The binder covers a patch of the target built from one face of a helix, a neighboring strand and the loops that follow each, where greasy side chains lie among charged ones. The target is a DUF2922 family protein from Tissierellia, or possibly a single domain of it, and the binder is a 126-residue nanobody. Every structure and every effect on binding described here comes from computation, not experiment.

Target sequence: MKRLQMTFKNADSDRKSVSIANMKEDISAENVKEASKEIIETGVFTVKDKPFTKLSKAEVIETTKTILVEEQN

Starting nanobody: QVQLVESGGGLVQAGGSLRLSCAASGRTSDINSMGWFRQAQGKEREFVATILWITGLTYYTNSVKGRFTISRDDATNTVYLQMNSLKPEDTAIYYCAAGNGTTRSRPDDPENYDYWGQGTQVTVSS

Folding the sequences together gives this model.
Amino acid sequence: MKRLQMTFKNADSDRKSVSIANMKEDISAENVKEASKEIIETGVFTVKDKPFTKLSKAEVIETTKTILVEEQN
Amino acid sequence: QVQLVESGGGLVQAGGSLRLSCAASGRTSDINSMGWFRQAQGKEREFVATILWITGLTYYTNSVKGRFTISRDDATNTVYLQMNSLKPEDTAIYYCAAGNGTTRSRPDDPENYDYWGQGTQVTVSS
């Protein structure tokens, strides 16, 4: 399972991360920049009550689960 | 050039649930956001929820947070509104709305949306 994690700053350099599971397009640097613009320009996503102004970093997080033990009925 | 077709409205008792659907057709590449507004009799249309098109991030009016969930199906260009724990105050005509990206502003501003559905009635009895 892949998720895009985007870390934003407000004007005071406070940081907050947002997790993106359902990007419309493939995850690429160009598409991440467009995603950051979408988030910033709404003005409704904040940290400490100040809106995001800049994307600080973006990471792809991949998680794999392997069941080793599971209860049976 | 975008058509929005809503479905799923109806009558439900307080505490019940409904799921609204909104299918977009036409030039759907023009869509940059989709959301829901509602209008109770004698009141102005108010924002309910939106989903941002690129990121899939959601934004809700405070009165529905924790009770309503907006989601999308990219394969069918359909947006859903799952409404749980319904209250009589939720009674309204629910409108699907879509914006074409000429303005990236607050998702709760109806001027952000260029296309509107015909509306579907949701009635919550006490």

Numbering runs sequentially along each chain, without an antibody scheme. The nanobody's CDR2 loop lies across the target's helix (E34 to T42) and strand (V18 to I20). CDR3 reaches the target's E41 and V44, while framework residues R72 and D74 meet the target's N22 and K24. Each variant is built on the best design so far, called the parent.

The first variant changes P to Y at position 107, in CDR3. Relative to the parent, this is predicted to weaken the association greatly. The proline rests against the target's V44, whereas the tyrosine variant cannot be placed reliably on the target. A large aromatic ring may fit poorly here, and the loop may also miss proline's rigidity.

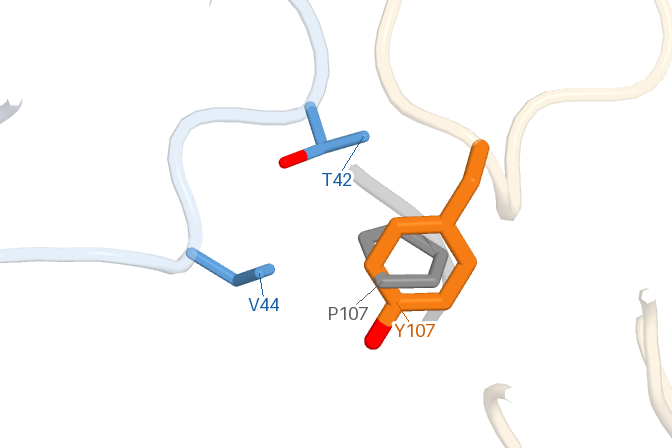
P to Y at position 107 beside target T42 and V44, with the old side chain gray, the new one orange and target residues blue. The close-ups each come from a single predicted structure, whose polar contacts are dashed; the text goes by what most predictions agree on, which may be fewer bonds.

Following two changes, L to Y at position 57 in CDR2 and S to D at position 105 in CDR3, the modelled complex is far less stable. L57 sits among the target's V18, I20, I39 and F45, while S105 only grazes its E41 and T42. No dependable arrangement emerges for the variant. Tyrosine could crowd the greasy cluster, or aspartate could repel E41, and the pair cannot be separated.

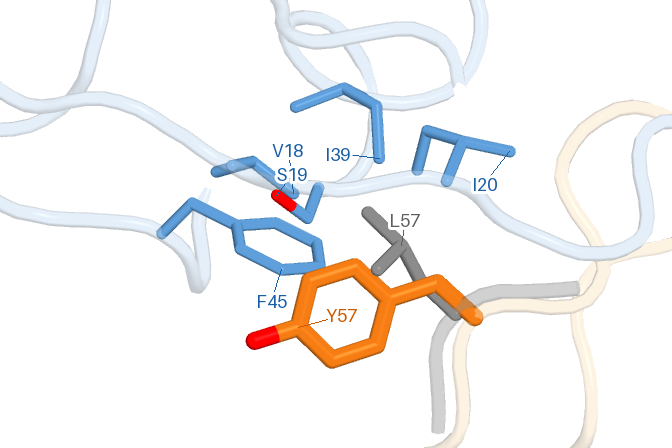
L to Y at position 57, with target V18, I20, I39 and F45.

In silico, I to P at position 54 in CDR2 should lower affinity sharply. The isoleucine lies against the target's E34, A35 and E38, and its backbone hydrogen bonds to E38 and to the backbone of K24. The variant's binding mode is unresolved, but proline has no backbone NH to donate and restricts the loop's shape, so it plausibly disrupts these bonds.

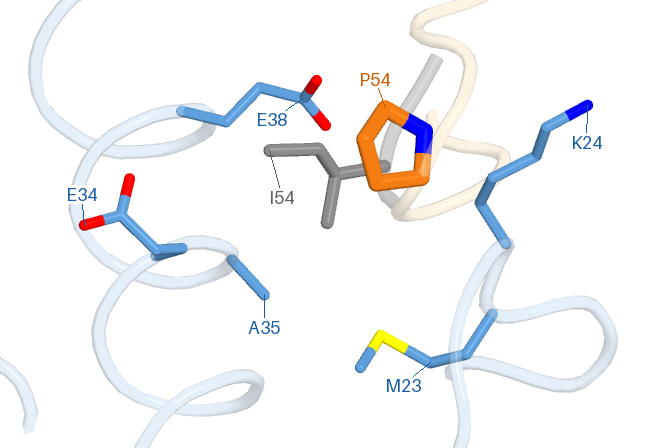
I to P at position 54, overlaid on the parent's pose, with target K24, E34, A35 and E38.

Changing L to S at position 57 is predicted to be very unfavorable for binding. The model no longer settles on a placement. Serine is small and polar, and probably cannot cover the target's V18, I20, I39 and F45 as leucine does.

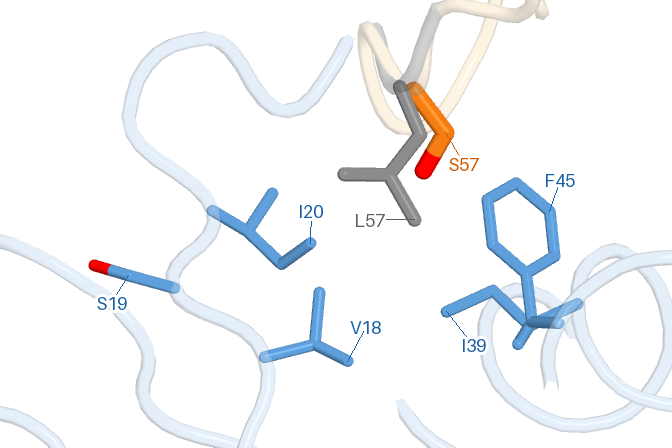
L to S at position 57, overlaid on the parent's pose, with target V18, I20, I39 and F45.

With I to L at position 54, the computed interface is about as good as the parent's. Leucine keeps both backbone hydrogen bonds and still touches the target's E34 and A35, trading side-chain contact with E38 for M23 and E25. The site seems to accept a differently branched side chain. The parent keeps its isoleucine.

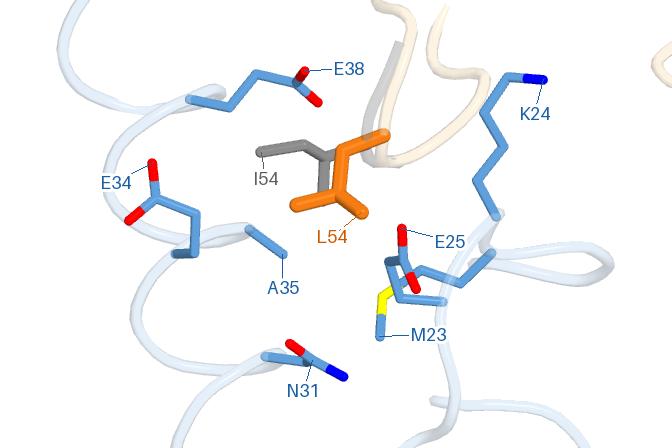
I to L at position 54, with target M23, K24, E25, E34, A35 and E38.

The binder is next altered at two CDR2 sites, T to L at position 55 and Y to V at position 59. Its predicted grip loosens drastically. T55 nestles against the target's I20, A35 and I39 and hydrogen bonds to E38 through both side chain and backbone, while Y59 leans on V44. The variant has no trustworthy fit. Leucine removes a hydroxyl and adds bulk, valine shortens the reach toward V44, and either could be responsible.

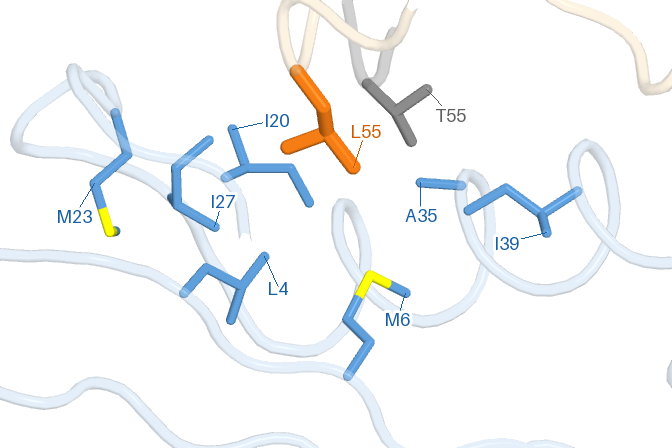
T to L at position 55, with target I20, M23, A35 and I39.

Relative to the parent, T to S at position 55 strengthens the modelled association. Serine keeps both hydrogen bonds to the target's E38 and the contacts with A35 and I39, giving up I20. Nearby, the binder's L52 gains the target's I39 and Y59 gains F45, although L57 loses V18. Dropping a methyl group may let the loop settle differently while preserving the hydroxyl. This variant becomes the parent.

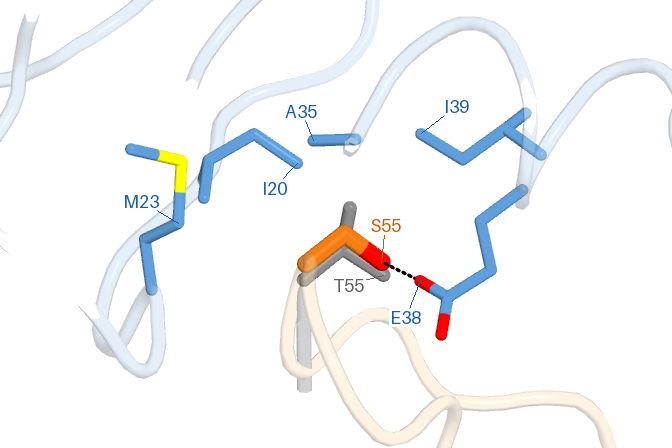
T to S at position 55, with target I20, A35, E38 and I39.

Following L to V at position 52 in CDR2, the complex is predicted to be much less stable. Leucine spans the target's E38, I39, T42 and F45, and with valine the docking becomes uncertain. One carbon shorter and branched closer to the backbone, valine may be unable to bridge these residues.

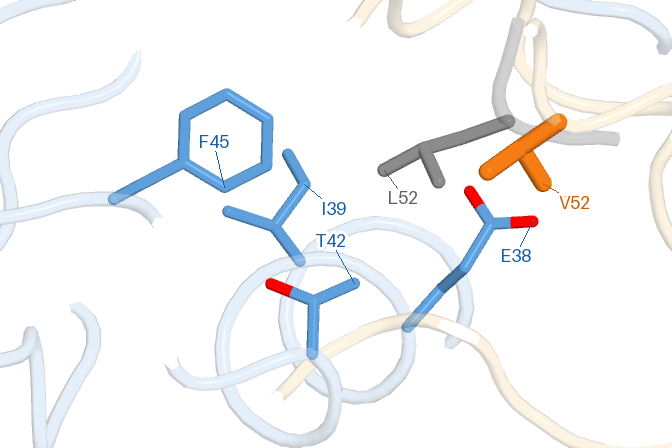
L to V at position 52, overlaid on the parent's pose, with target E38, I39, T42 and F45.

In silico, P to W at position 107 should reduce affinity severely. In this parent the proline touches the target's T42 as well as V44. Tryptophan, like tyrosine, yields no reliable complex, which again suggests that a large ring is a poor substitute.

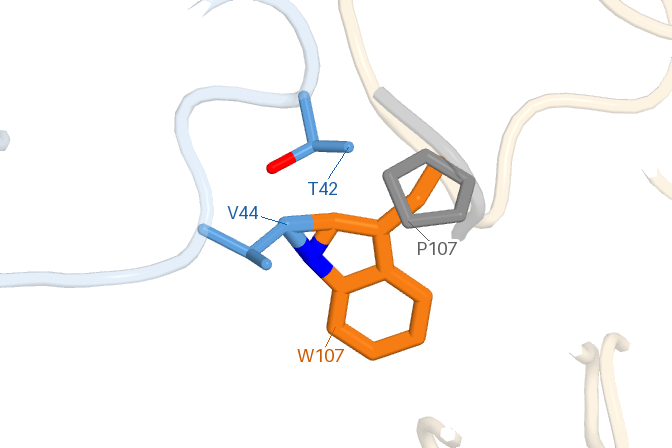
P to W at position 107, with target T42 and V44.

Combining L to F at position 52 with S to R at position 55 is strongly unfavorable for predicted binding. Both original residues contact the target's E38 and I39, and the model cannot position the variant convincingly. Arginine might seem a natural partner for E38, but both replacements add bulk close to the helix. Crowding is a reasonable guess, though neither change is tested alone.

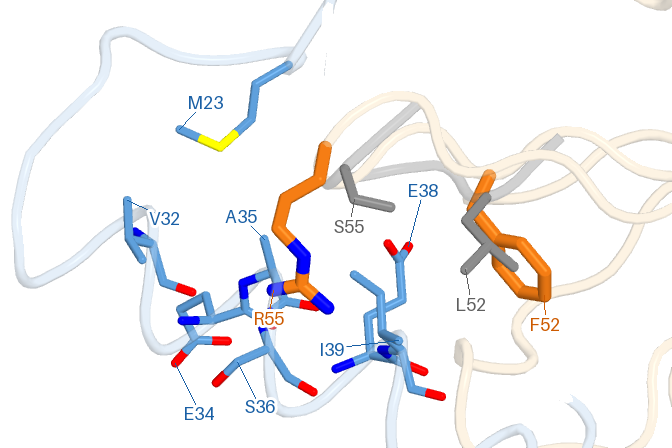
S to R at position 55 and L to F at position 52, overlaid on the parent's pose, with target E34, A35, E38 and I39.

For I to V at position 54, the predicted interface roughly matches the parent's. Valine retains the backbone hydrogen bonds and the contacts with the target's E34, A35 and E38, and the binder's L57 regains the target's V18. Isoleucine's extra carbon appears dispensable, but with no clear gain the parent stays.

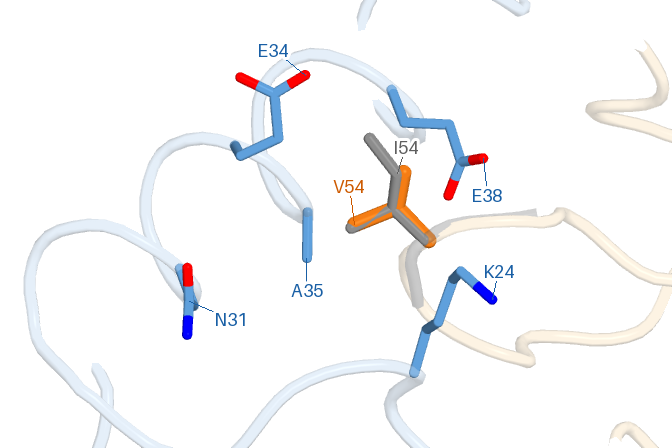
I to V at position 54, with target K24, E34, A35 and E38.

Another variant carries S to P at position 55 and D to N at position 108 in CDR3. Its modelled hold on the target is far looser, with no well-defined binding mode. D108 only brushes the target's V44, whereas S55 hydrogen bonds twice to its E38. Proline lacks both the hydroxyl and the backbone NH, making it the likelier cause, although the changes are not separated.

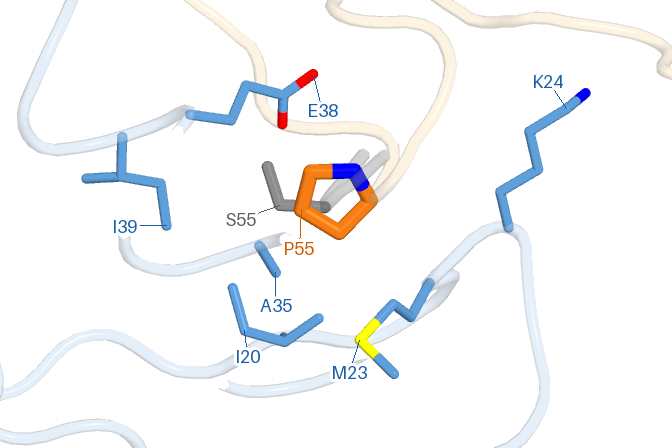
S to P at position 55, overlaid on the parent's pose, with target A35, E38 and I39.

Compared with the parent, P to M at position 107 weakens the computed association, though less than the aromatic replacements did. Methionine still touches the target's T42 and adds a backbone hydrogen bond to it, and the binder's R106 gains one to the backbone of target G43. But position 107 loses V44. The new bonds apparently do not make up for proline's compact fit or rigidity.

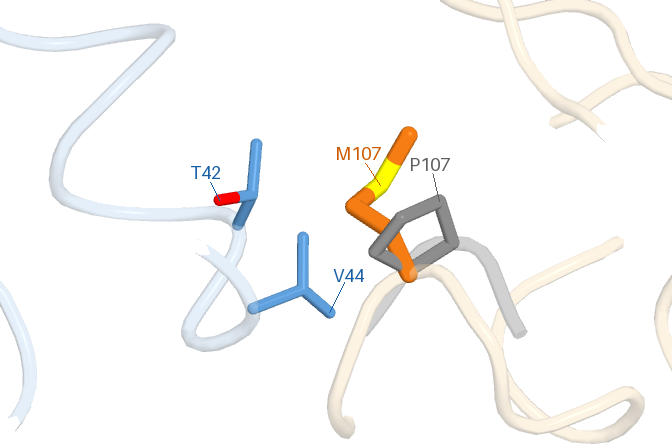
P to M at position 107, with target T42 and V44.

Following D to Y at position 108, the modelled complex is more stable. Where aspartate hardly reaches the target's V44, tyrosine lies against it, and an aromatic ring is a more natural neighbor for valine than a charged group. The binder's R106 gives up V44 but forms a backbone hydrogen bond with the target's T42, while R104 gains contact with the target's E38 and a salt bridge to E41. These shifts may share in the benefit. The variant, with S55 and Y108, is the new parent.

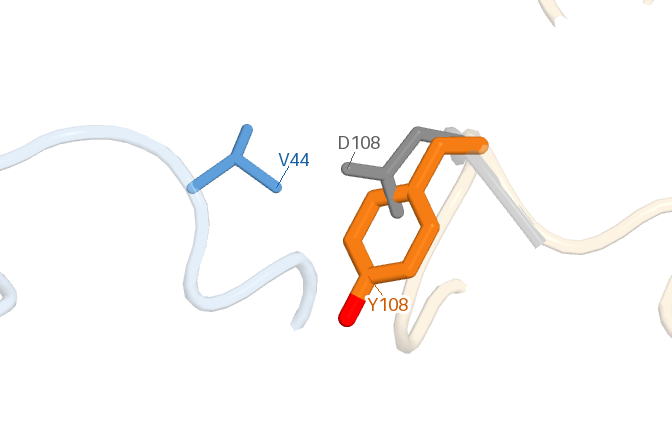
D to Y at position 108, with target V44.

In silico, S to T at position 55 together with S to V at position 105 should lower affinity. Valine, like serine, only skims the target's E41 and T42. Threonine keeps the bonds to E38 and adds contacts with I20 and A35, but the binder's Y59 loses the target's F45.

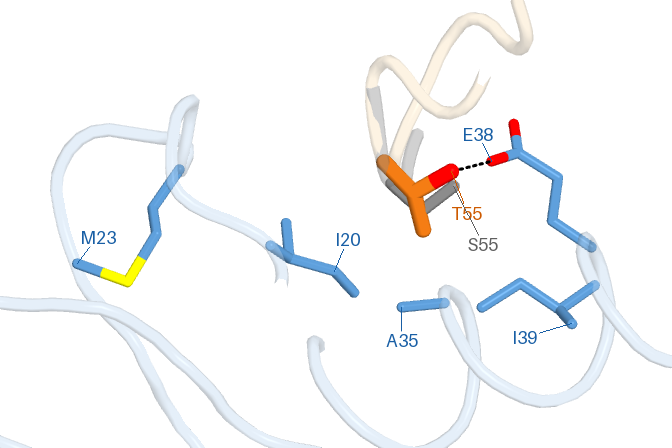
S to T at position 55, with target I20, A35, E38 and I39.

On its own, S to T at position 55 is predicted to be unfavorable for binding, so the previous loss does not require the valine. Threonine again adds the target's I20 and A35, and the binder's R104 picks up further contact with E41, yet Y59 again loses F45. More contacts at one position need not improve the whole, and the methyl group may keep its neighbors from seating well.

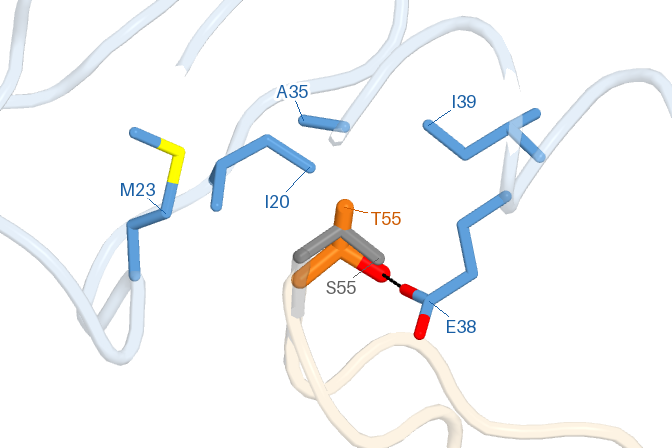
S to T at position 55 alone, with target I20, A35, E38 and I39.

With I to S at position 54 and S to N at position 105, the computed interface is far worse than the parent's, and the binder's placement is unclear. Serine could in principle keep the backbone bonds, but offers little nonpolar surface to the target's E34, A35 and E38. That may explain the loss, although asparagine, at a site with only marginal contact, cannot be ruled out.

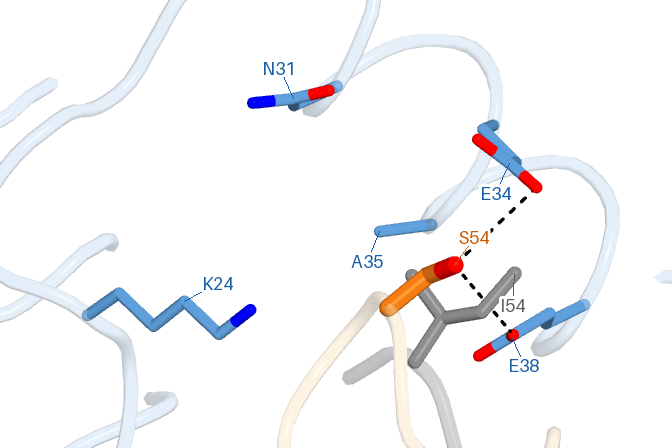
I to S at position 54, with target K24, E34, A35 and E38.

The binder is altered by I to T at position 31 in CDR1 and W to Y at position 53 in CDR2. Its predicted grip tightens. Position 31 has no steady contact before or after, and tyrosine does what tryptophan did, resting against the target's K24 with a backbone hydrogen bond to E38. The only new feature is the binder's R72 approaching the like-charged K24. The contacts do not explain the gain, and neither change can be credited alone. Both are kept.

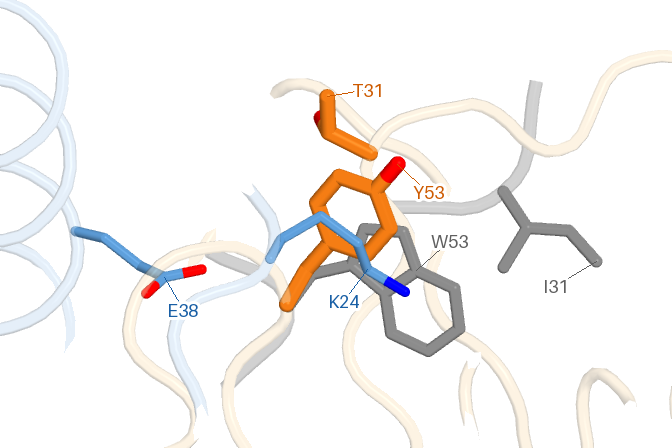
W to Y at position 53 and I to T at position 31, with target K24 and E38.

This is the best design overall, carrying T31, Y53, S55 and Y108. It is predicted to bind far better than the starting nanobody, although its modelled interface is only moderately certain.

Final sequence: QVQLVESGGGLVQAGGSLRLSCAASGRTSDTNSMGWFRQAQGKEREFVATILYISGLTYYTNSVKGRFTISRDDATNTVYLQMNSLKPEDTAIYYCAAGNGTTRSRPYDPENYDYWGQGTQVTVSS

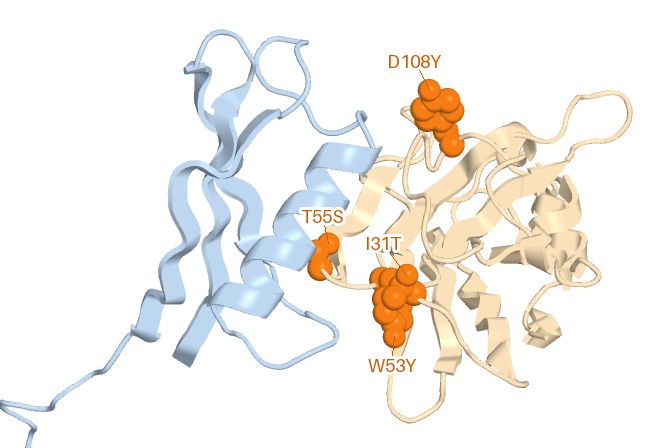
The final complex, with the target pale blue, the binder pale orange and side chains that differ from the start as orange spheres.

The predictions favor a binder whose CDR2 fits closely against this target's helix. Positions 53 to 55 hydrogen bond to the target's E38, and position 54 also pairs with the backbone of K24. Position 53 carries an aromatic ring beside K24, position 54 takes isoleucine, leucine or valine about equally, and position 55 does best with a small hydroxyl-bearing serine. Leucines at 52 and 57 cover the greasy patch around the target's I39 and F45, with Y59 alongside.

In CDR3, the models prefer proline at 107 and tyrosine at 108 against the target's V44. Salt bridges from the binder's R104 to E41 and D74 to K24 flank the interface, though neither was tested directly. The predictions argue against shrinking either leucine, putting proline at 54, or replacing P107 with a larger side chain. Less certainly, because those changes came in pairs, they also discourage a polar residue at 54, proline or bulk at 55, and aromatic rings at 52 or 57.